The target is a YraN family protein from Arcanobacterium hippocoleae: MELTTKERTEIAAYTNRELGAWGEDLAVQMLATKGFSILARNWRCRYGEIDIVAFDPQDRAVIAMEVKTRRTVQSGLPEEAITVQKLQRLRILIVAWISAHREECRHLFWNELQVQVIAVDIRGDHYAIRYLREL

The starting nanobody, numbered sequentially along its chain: EVQLVESGGGLVQPGGSLRLSCAASGGTLSGYLVGWFRQAPGKEREFVAAIDWSSGSTAYADSVKGRFTISADNSKNTAYLQMNSLKPEDTAVYYCAKAGSGGGLDWGQGTLVTVSS

Folding the sequences together gives this model.
């Protein structure tokens, strides 16, 4: 996906927080084009937070998602290790979501709970969105 | 701080049943989300089941849905994983985990389950 010159200039000036919010907005837009419903964003409870809670009507799945946005710069931490820790925590946190939102979710007739990490990578004049599926 | 100790693992034939226990000490489990994970040799630790004690809401991995049941007993400060219709692919070290107000998960030591003829 291409970035305009204006977008590249704006993103270059982003703080880490602003970059994260921009990446989350892209993830939400991409999920909507795939036919997912967005049930919540940045939901917090006493156990932690979930960046996106979405519903996939084809799988009838409620999905807890973490969004990771980065510039195309090598980091010191392995992406796989960070992803595994986040998935493990999200597996527990989605139960708290369901507990707090049982009435709102009844009409969905969901039968599956999933967790995913979405990576948004900025690569020069482009960005890429990847699903890092649960292992 | 709450410490977790798993028990109930052992050797069982395919089709058999086991019940795992996750007992807490140093506090109550009722303030936590509690789950079970498992790790087979050479594989990543994978999610099995979780429960929110306040509501009784549960979640299961697809590979165990319909065969495993997670539950909790407040009077014994213990979470359970009832495992029925066991298969050789269920062979793993099973870990109890909890999530509270802090980051990450806190793990027990694990209990070995072997499903073999």
């Amino acid at each position: 996906m291409e970035l305009t010159t204006k977008e590249r200039t704006e993103i270059a000036a982003y703080t880490n927080r602003e970059l994260g919010a921009w990446g989350e907005d892209l993830a939400v837009q991409m999920l909507a084009t795939k036919g997912f419903s967005i049930l919540a964003r940045n939901w917090r409870c006493r156990y932690g937070e979930i960046d996106i809670v979405a519903f996939d009507p084809q799988d009838r799945a409620v999905i807890a998602m973490e969004v990771k946005t980065r510039r195309t710069v090598q980091s010191g931490l392995p992406e796989e290790a960070i992803t595994v820790q986040k998935l493990q925590r999200l597996r527990i946190l989605i139960v708290a979501w369901i507990s707090a939102h049982r009435e709102e979710c009844r009409h969905l007739f969901w039968n599956e709970l999933q967790v995913q990490v979405i990576a948004v990578d900025i690569r020069g004049d482009h960005y890429a969105i990847r699903y890092l599926r649960e292992l | 701080e709450v410490q977790l100790v798993e028990s109930g693992g052992g050797l069982v034939q395919p089709g058999g049943s086991l019940r795992l226990s996750c007992a807490a000490s140093g506090g109550t489990l009722s303030g936590y989300l509690v789950g079970w994970f498992r790790q087979a040799p050479g594989k990543e630790r994978e999610f099995v089941a979780a429960i929110d004690w306040s509501s009784g809401s549960t979640a299961y991995a697809d590979s165990v849905k319909g065969r495993f049941t997670i539950s909790a007993d407040n009077s014994k400060n213990t979470a359970y994983l009832q495992m029925n219709s066991l298969k050789p692919e269920d062979t793993a070290v099973y870990y109890c985990a909890k999530a509270g107000s802090g980051g990450g998960l806190d793990w027990g030591q694990g209990t070995l389950v072997t499903v073999s003829s």

All structures and binding outcomes described here are computed predictions, and none has been measured.

What happens when the starting design, the first baseline, takes A50V in CDR2 and S101V in CDR3?

Result: A predicted loss, so the baseline stays. Binder A50 lies at the edge of target I92 and V95, and binder S101 just reaches target R46. With both valines, the nanobody cannot be placed reliably on the target. Crowding at position 50 is possible, but neither mutation is tested alone.

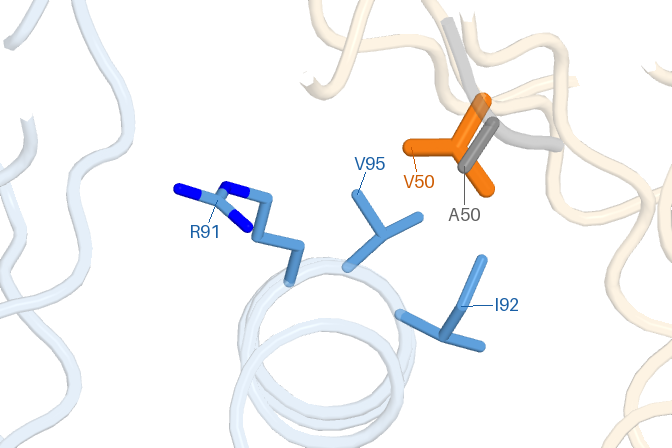
A50V beside target R91, I92 and V95, with the old side chain gray, the new one orange and target residues blue. Throughout, dashed lines are the polar contacts of just the one model drawn; the text goes by what most predictions agree on, which may be fewer bonds.

How does the CDR3 pair S101D and L105G compare with the baseline?

Result: The pair brings a predicted loss and is dropped. Binder L105 rests against target Q88, R89 and I92, and glycine has no side chain to fill that space. Lost packing is a plausible cause, though the modelled complex is too uncertain to show it and S101D may contribute.

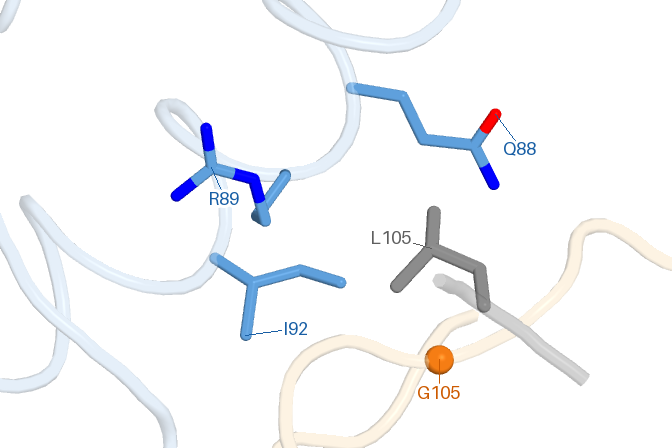
L105G with target Q88, R89 and I92.

What does G103D in CDR3 do?

Result: It gives a predicted gain and enters the baseline. The glycine only grazes target R89, whereas the aspartate forms a salt bridge with target K86. A negative side chain appears to suit this positively charged stretch of the target.

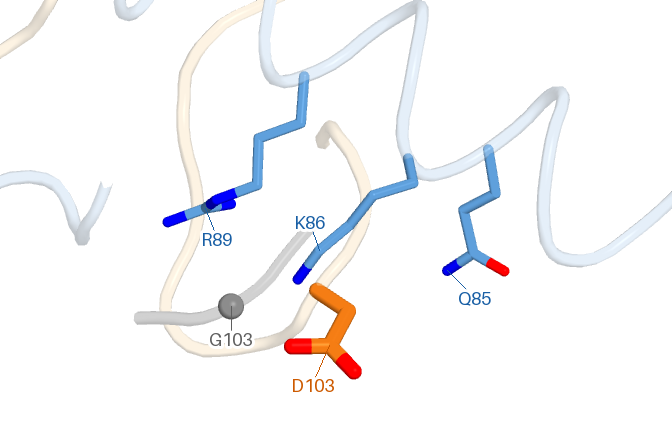
G103D with target Q85, K86 and R89.

How do A50S and D52F, both in CDR2, fare together?

Result: A large predicted loss, and neither is kept. In the baseline, binder A50 sits against target I92 and binder D52 hydrogen-bonds to target S99. Phenylalanine cannot make that side-chain bond, but the variant has no dependable binding geometry, and this pair alone cannot show which mutation is responsible.

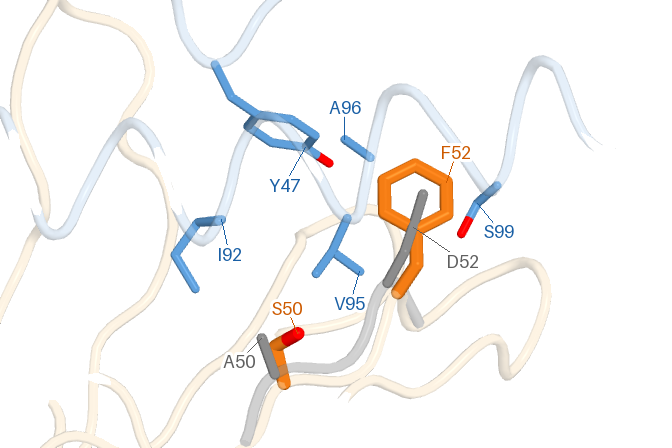
D52F and A50S with target Y47, I92, V95, A96 and S99.

What follows from K98F and L105W in CDR3?

Result: The predicted loss is large, leaving the baseline unchanged. Binder K98 skims target I92, while binder L105 fits against target Q88, R89 and I92. Two aromatic rings may be too bulky for this part of the helix, although no trustworthy complex emerges to confirm that.

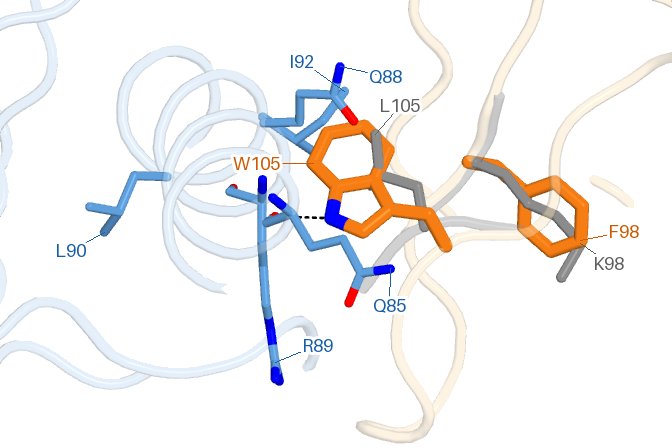
L105W and K98F with target Q85, Q88, R89, L90 and I92.

What is the effect of the CDR2 mutation D52F by itself?

Result: A large predicted loss, so it is discarded. A small polar group bonded to target S99 gives way to a bulky nonpolar ring, and the nanobody's placement becomes uncertain. The missing hydrogen bond, the added size or both may matter. D52F is therefore enough to explain the earlier loss alongside A50S.

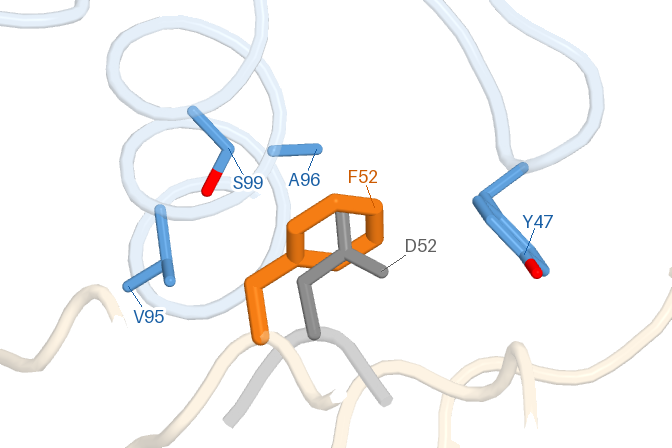
D52F with target Y47, V95, A96 and S99.

How does the baseline respond to A59T in CDR2?

Result: With a predicted loss, so alanine stays. Threonine fits more closely against target V95 and L113 than alanine does. Elsewhere, binder S57 gains a hydrogen bond to target S99, while binder K65 loses one to the backbone of target N111. These mixed changes do not clearly explain the outcome.

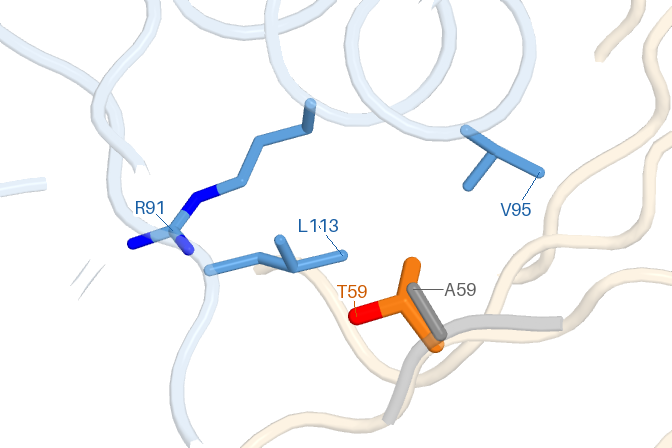
A59T with target R91, V95 and L113.

What comes of pairing L33R in CDR1 with G100T in CDR3?

Result: This variant shows a large predicted loss and is set aside. Binder L33 lies on a mostly nonpolar patch of target Y47, I92, L93 and A96, and the backbone of binder G100 hydrogen-bonds to target R89. The variant yields no reliable arrangement. Burying arginine's charge could be costly, as could restricting the loop by replacing glycine.

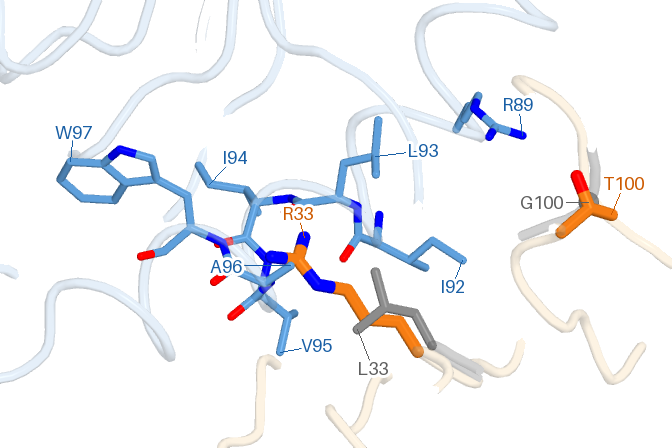
L33R and G100T, with the variant laid onto the earlier design's pose, near target R89, I92, L93 and A96.

Where does D103Q in CDR3 leave the design?

Result: At a predicted loss, so D103 remains. Glutamine is polar but uncharged, and the salt bridge to target K86 gives way to faint contact with K86 and R89. Binder A59 also gains packing on target L113, while binder A50 loses it on target I92. Since aspartate outperforms both glycine and glutamine, its charge probably matters.

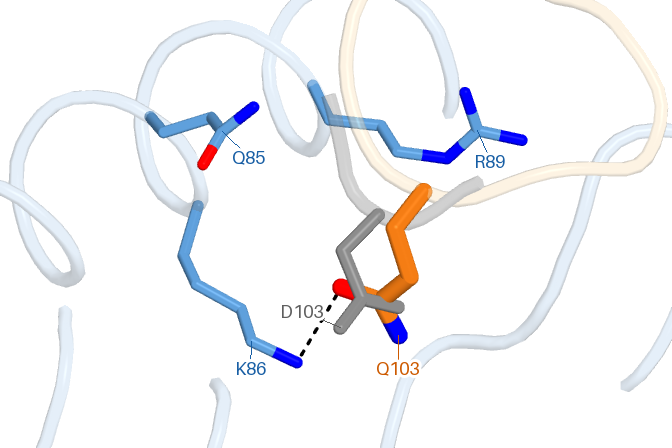
D103Q with target Q85, K86 and R89.

What happens with L33P in CDR1 and A50S in CDR2?

Result: A predicted gain, and both join the baseline. Proline keeps leucine's contact with target Y47 and I92 but gives up L93 and A96. Serine trades alanine's packing on target I92 for contact with V95 and a hydrogen bond to the R91 backbone.

Nearby, binder D52 settles against target V95 and A96, and binder S55 against target S99. Binder F37 loses its packing on target I92, and binder K65 its bond to target N111. Proline may stiffen the loop and serine may supply a well-placed hydroxyl, but their shares cannot be separated.

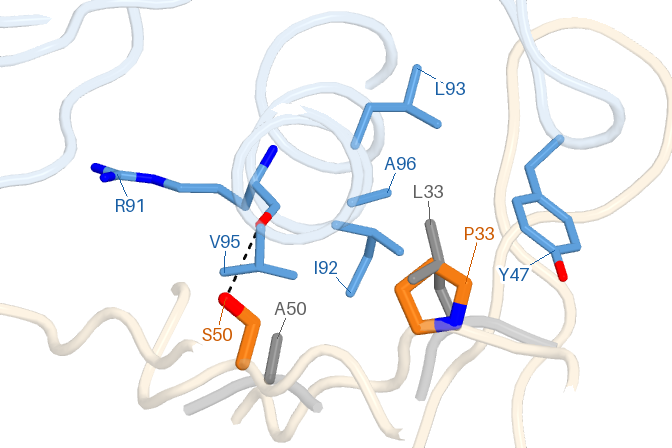
L33P and A50S with target Y47, R91, I92, L93, V95 and A96.

How do the CDR1 mutations Y32I and P33G perform?

Result: They produce a large predicted loss and are not retained. Isoleucine meets target Y47 as tyrosine does, but glycine keeps little of proline's contact with target Y47 and I92. Hydrogen bonds from binder G31 to target Y47 and binder D52 to target S99 disappear, as does binder S50's packing on target V95. A more flexible CDR1 may unsettle its neighbours, though Y32I could also play a part.

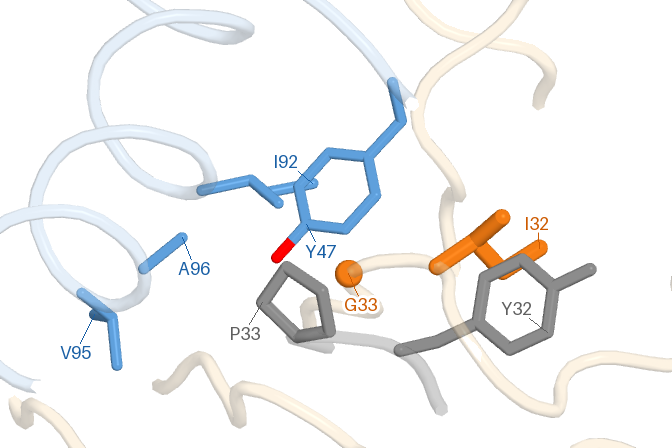
P33G and Y32I with target Y47, I92, V95 and A96.

What do G56D and S57A in CDR2 do together?

Result: The outcome is a predicted gain, making this the new baseline. Position 56 has no lasting target contact before or after. Alanine at 57 gives up serine's hydrogen bonds to target S99 and R102 and only brushes the helix, while binder S54 picks up a bond to S99. The loop may sit more favorably, but the contacts do not single out either mutation.

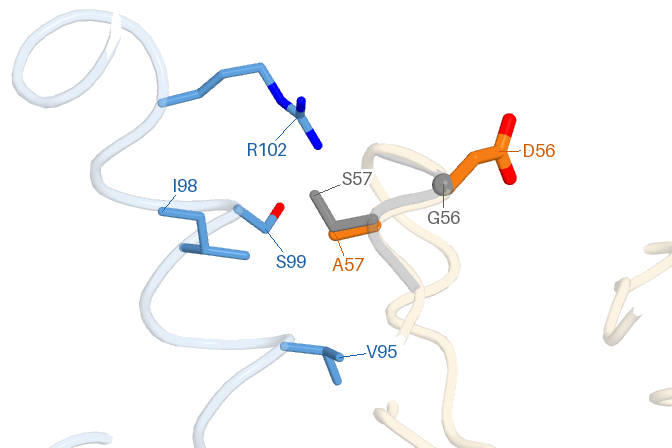
S57A and G56D with target V95, I98, S99 and R102.

How does Y32Q in CDR1 compare with this baseline?

Result: Predicted binding is essentially unchanged, and the baseline stays. Glutamine lies against target Y47 just as tyrosine does, suggesting that this contact does not need an aromatic ring on the binder. Packing on target S99 shifts from binder S55 to A57.

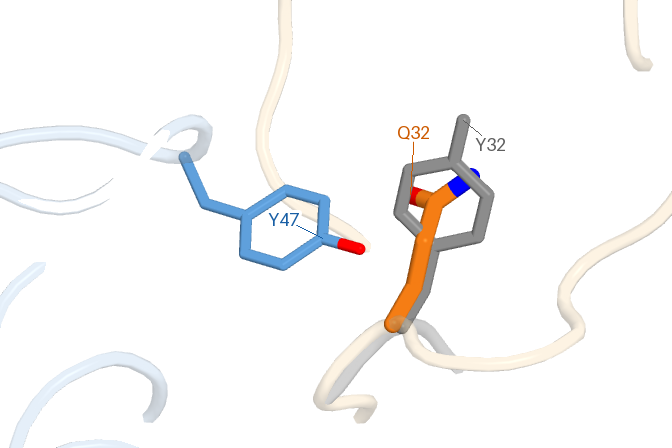
Y32Q with target Y47.

What if Y32Q in CDR1, A59T in CDR2 and A99V in CDR3 are combined?

Result: A predicted gain carries all three into the baseline. Binder Q32 keeps the contact with target Y47, and binder T59 reaches target V95 as well as L113. Where binder A99 meets only target Y47, valine also covers I92 and L93. The backbone hydrogen bond to target R89 passes from binder G100 to D103, and binder A57 closes against target S99.

Y32Q alone is neutral and A59T alone is a loss on an earlier baseline, so valine's wider nonpolar contact is a tempting explanation. However, A99V is not tested alone, and the gain belongs to the combination.

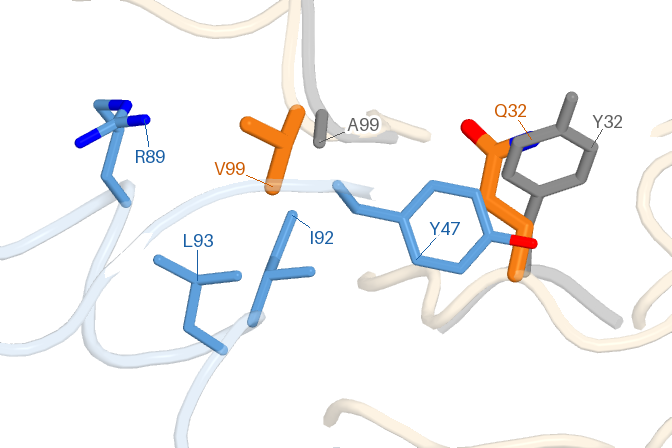
A99V and Y32Q with target Y47, R89, I92 and L93.

What is the effect of S50F and A57L in CDR2?

Result: Both are rejected after a large predicted loss. Binder S50 bonds to the backbone of target R91 and touches V95, while binder A57 sits against target S99. The variant cannot be positioned with confidence. Phenylalanine removes the hydroxyl, and either larger side chain could hold CDR2 away from the helix.

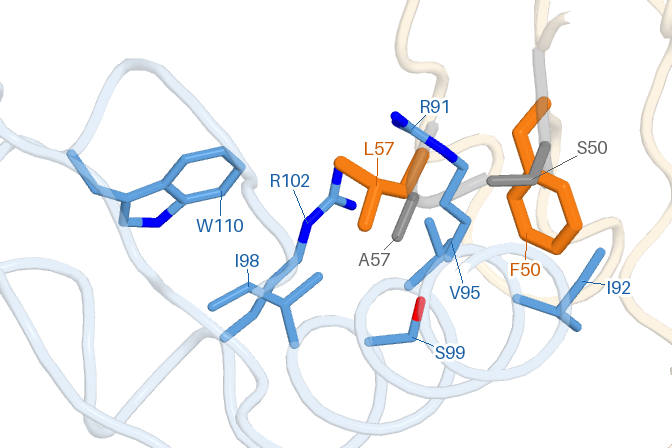
A57L and S50F with target R91, I92, V95, I98, S99 and R102.

How does the design fare with Q32Y and P33L in CDR1 plus D103G in CDR3?

Result: It suffers a large predicted loss, and the baseline holds. Before the change, binder Q32 meets target Y47, binder P33 meets target Y47, I92 and A96, and the backbone of binder D103 bonds to target R89. Restoring the starting residues leaves no convincing complex. Because tyrosine and glutamine perform alike at 32, positions 33 and 103 are the likelier causes.

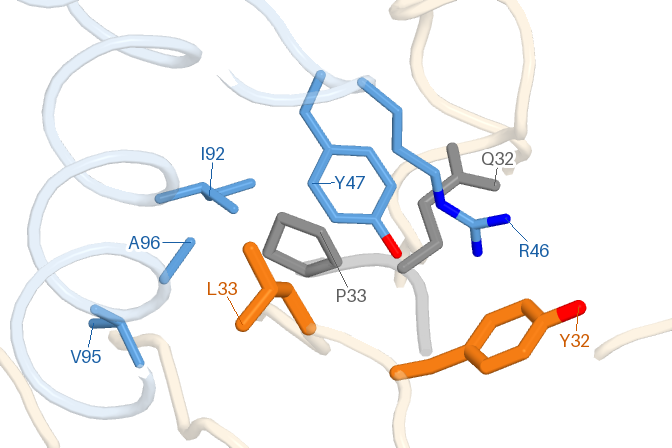
P33L and Q32Y with target R46, Y47, I92, V95 and A96.

What follows from I51A in CDR2 and L105G in CDR3?

Result: A large predicted loss, so neither goes forward. Position 51 has only marginal contact with target V95 either way, but glycine at 105 loses leucine's packing on target Q88, R89 and I92. Binder S54 loses its bond to target S99, and binder D103 swaps its backbone bond to target R89 for a salt bridge. Both variants containing L105G lose, which suggests that leucine matters, though I51A might disturb the nanobody's own core.

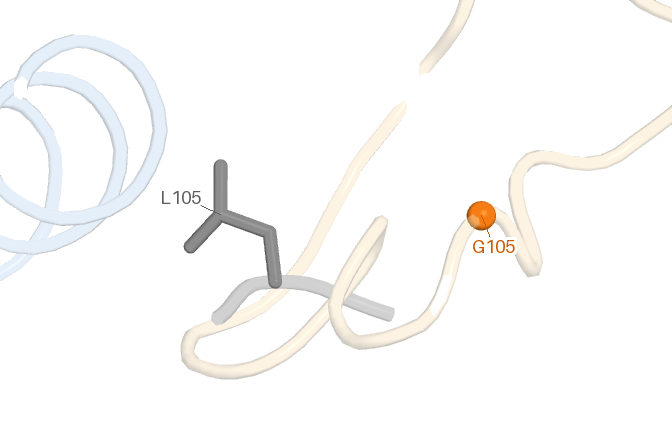
L105G, with the old binder laid onto the new pose and no target residue near enough to be drawn.

What do P33L in CDR1 and D103S in CDR3 bring?

Result: The predicted loss is large, and the baseline is kept. Leucine adds target L93 to proline's contacts, while serine lacks aspartate's backbone bond to target R89 and only skims Q85 and R89. Binder Q32, S50 and D52 lose packing on target Y47, V95 and A96, respectively.

New backbone bonds from binder G31 and G100 to target R46 and R89 do not compensate, nor does binder S50's contact with target I92. Leucine may shift its neighbours, and the missing negative charge may also count.

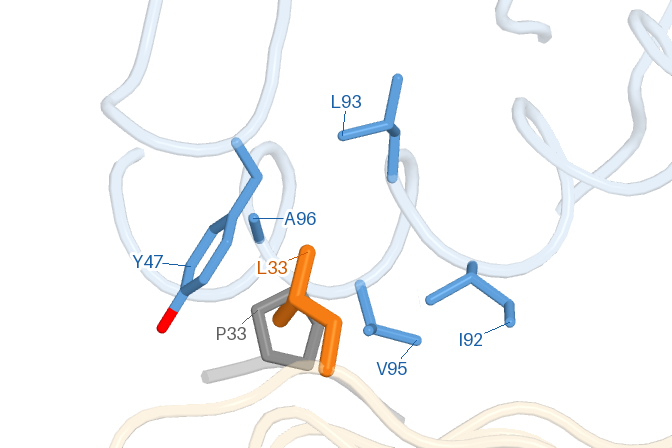
P33L with target Y47, I92, L93, V95 and A96.

The best design overall carries Y32Q, L33P, A50S, G56D, S57A, A59T, A99V and G103D. It shows a large predicted gain over the start, with a confidently modelled interface.

Its sequence is: EVQLVESGGGLVQPGGSLRLSCAASGGTLSGQPVGWFRQAPGKEREFVASIDWSSDATTYADSVKGRFTISADNSKNTAYLQMNSLKPEDTAVYYCAKVGSGDGLDWGQGTLVTVSS

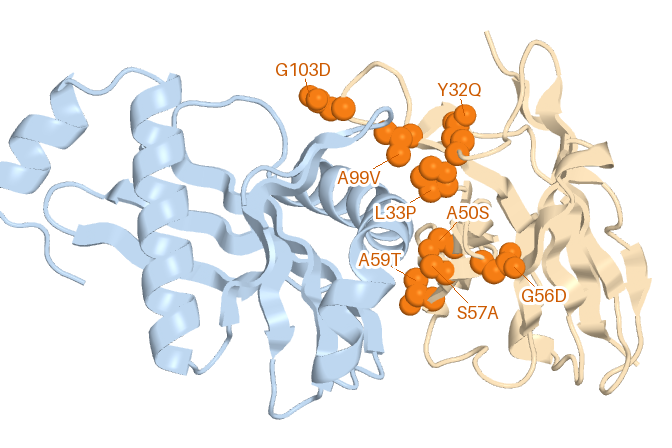
The whole final complex, with the target pale blue, the binder pale orange and side chains that differ from the start as orange spheres.

The predictions favor a binder that covers the target helix from Q88 to S99, along with the target's loop residue Y47. Compact nonpolar side chains suit the centre, where binder P33 and V99 meet target Y47 and I92. Binder L105 lies on target Q88, R89 and I92, supported by the framework aromatics F37, F47 and W107. Binder position 32 accepts either glutamine or tyrosine.

In CDR2, the predictions favor small, mostly polar residues: S50 for the backbone of target R91, and D52, S54 and S55 for hydrogen bonds to target S99, with A57 alongside. Aspartate is preferred at binder 103, near target K86 and R89, although its modelled contact in the final design is a backbone bond to R89 rather than the earlier salt bridge.

The clearest mutation to avoid is D52F. On the evidence of combined mutations, the predictions also disfavor bulky residues at binder 50 and 57, glycine or arginine at 33, a return from proline to leucine there, and glycine or tryptophan in place of L105.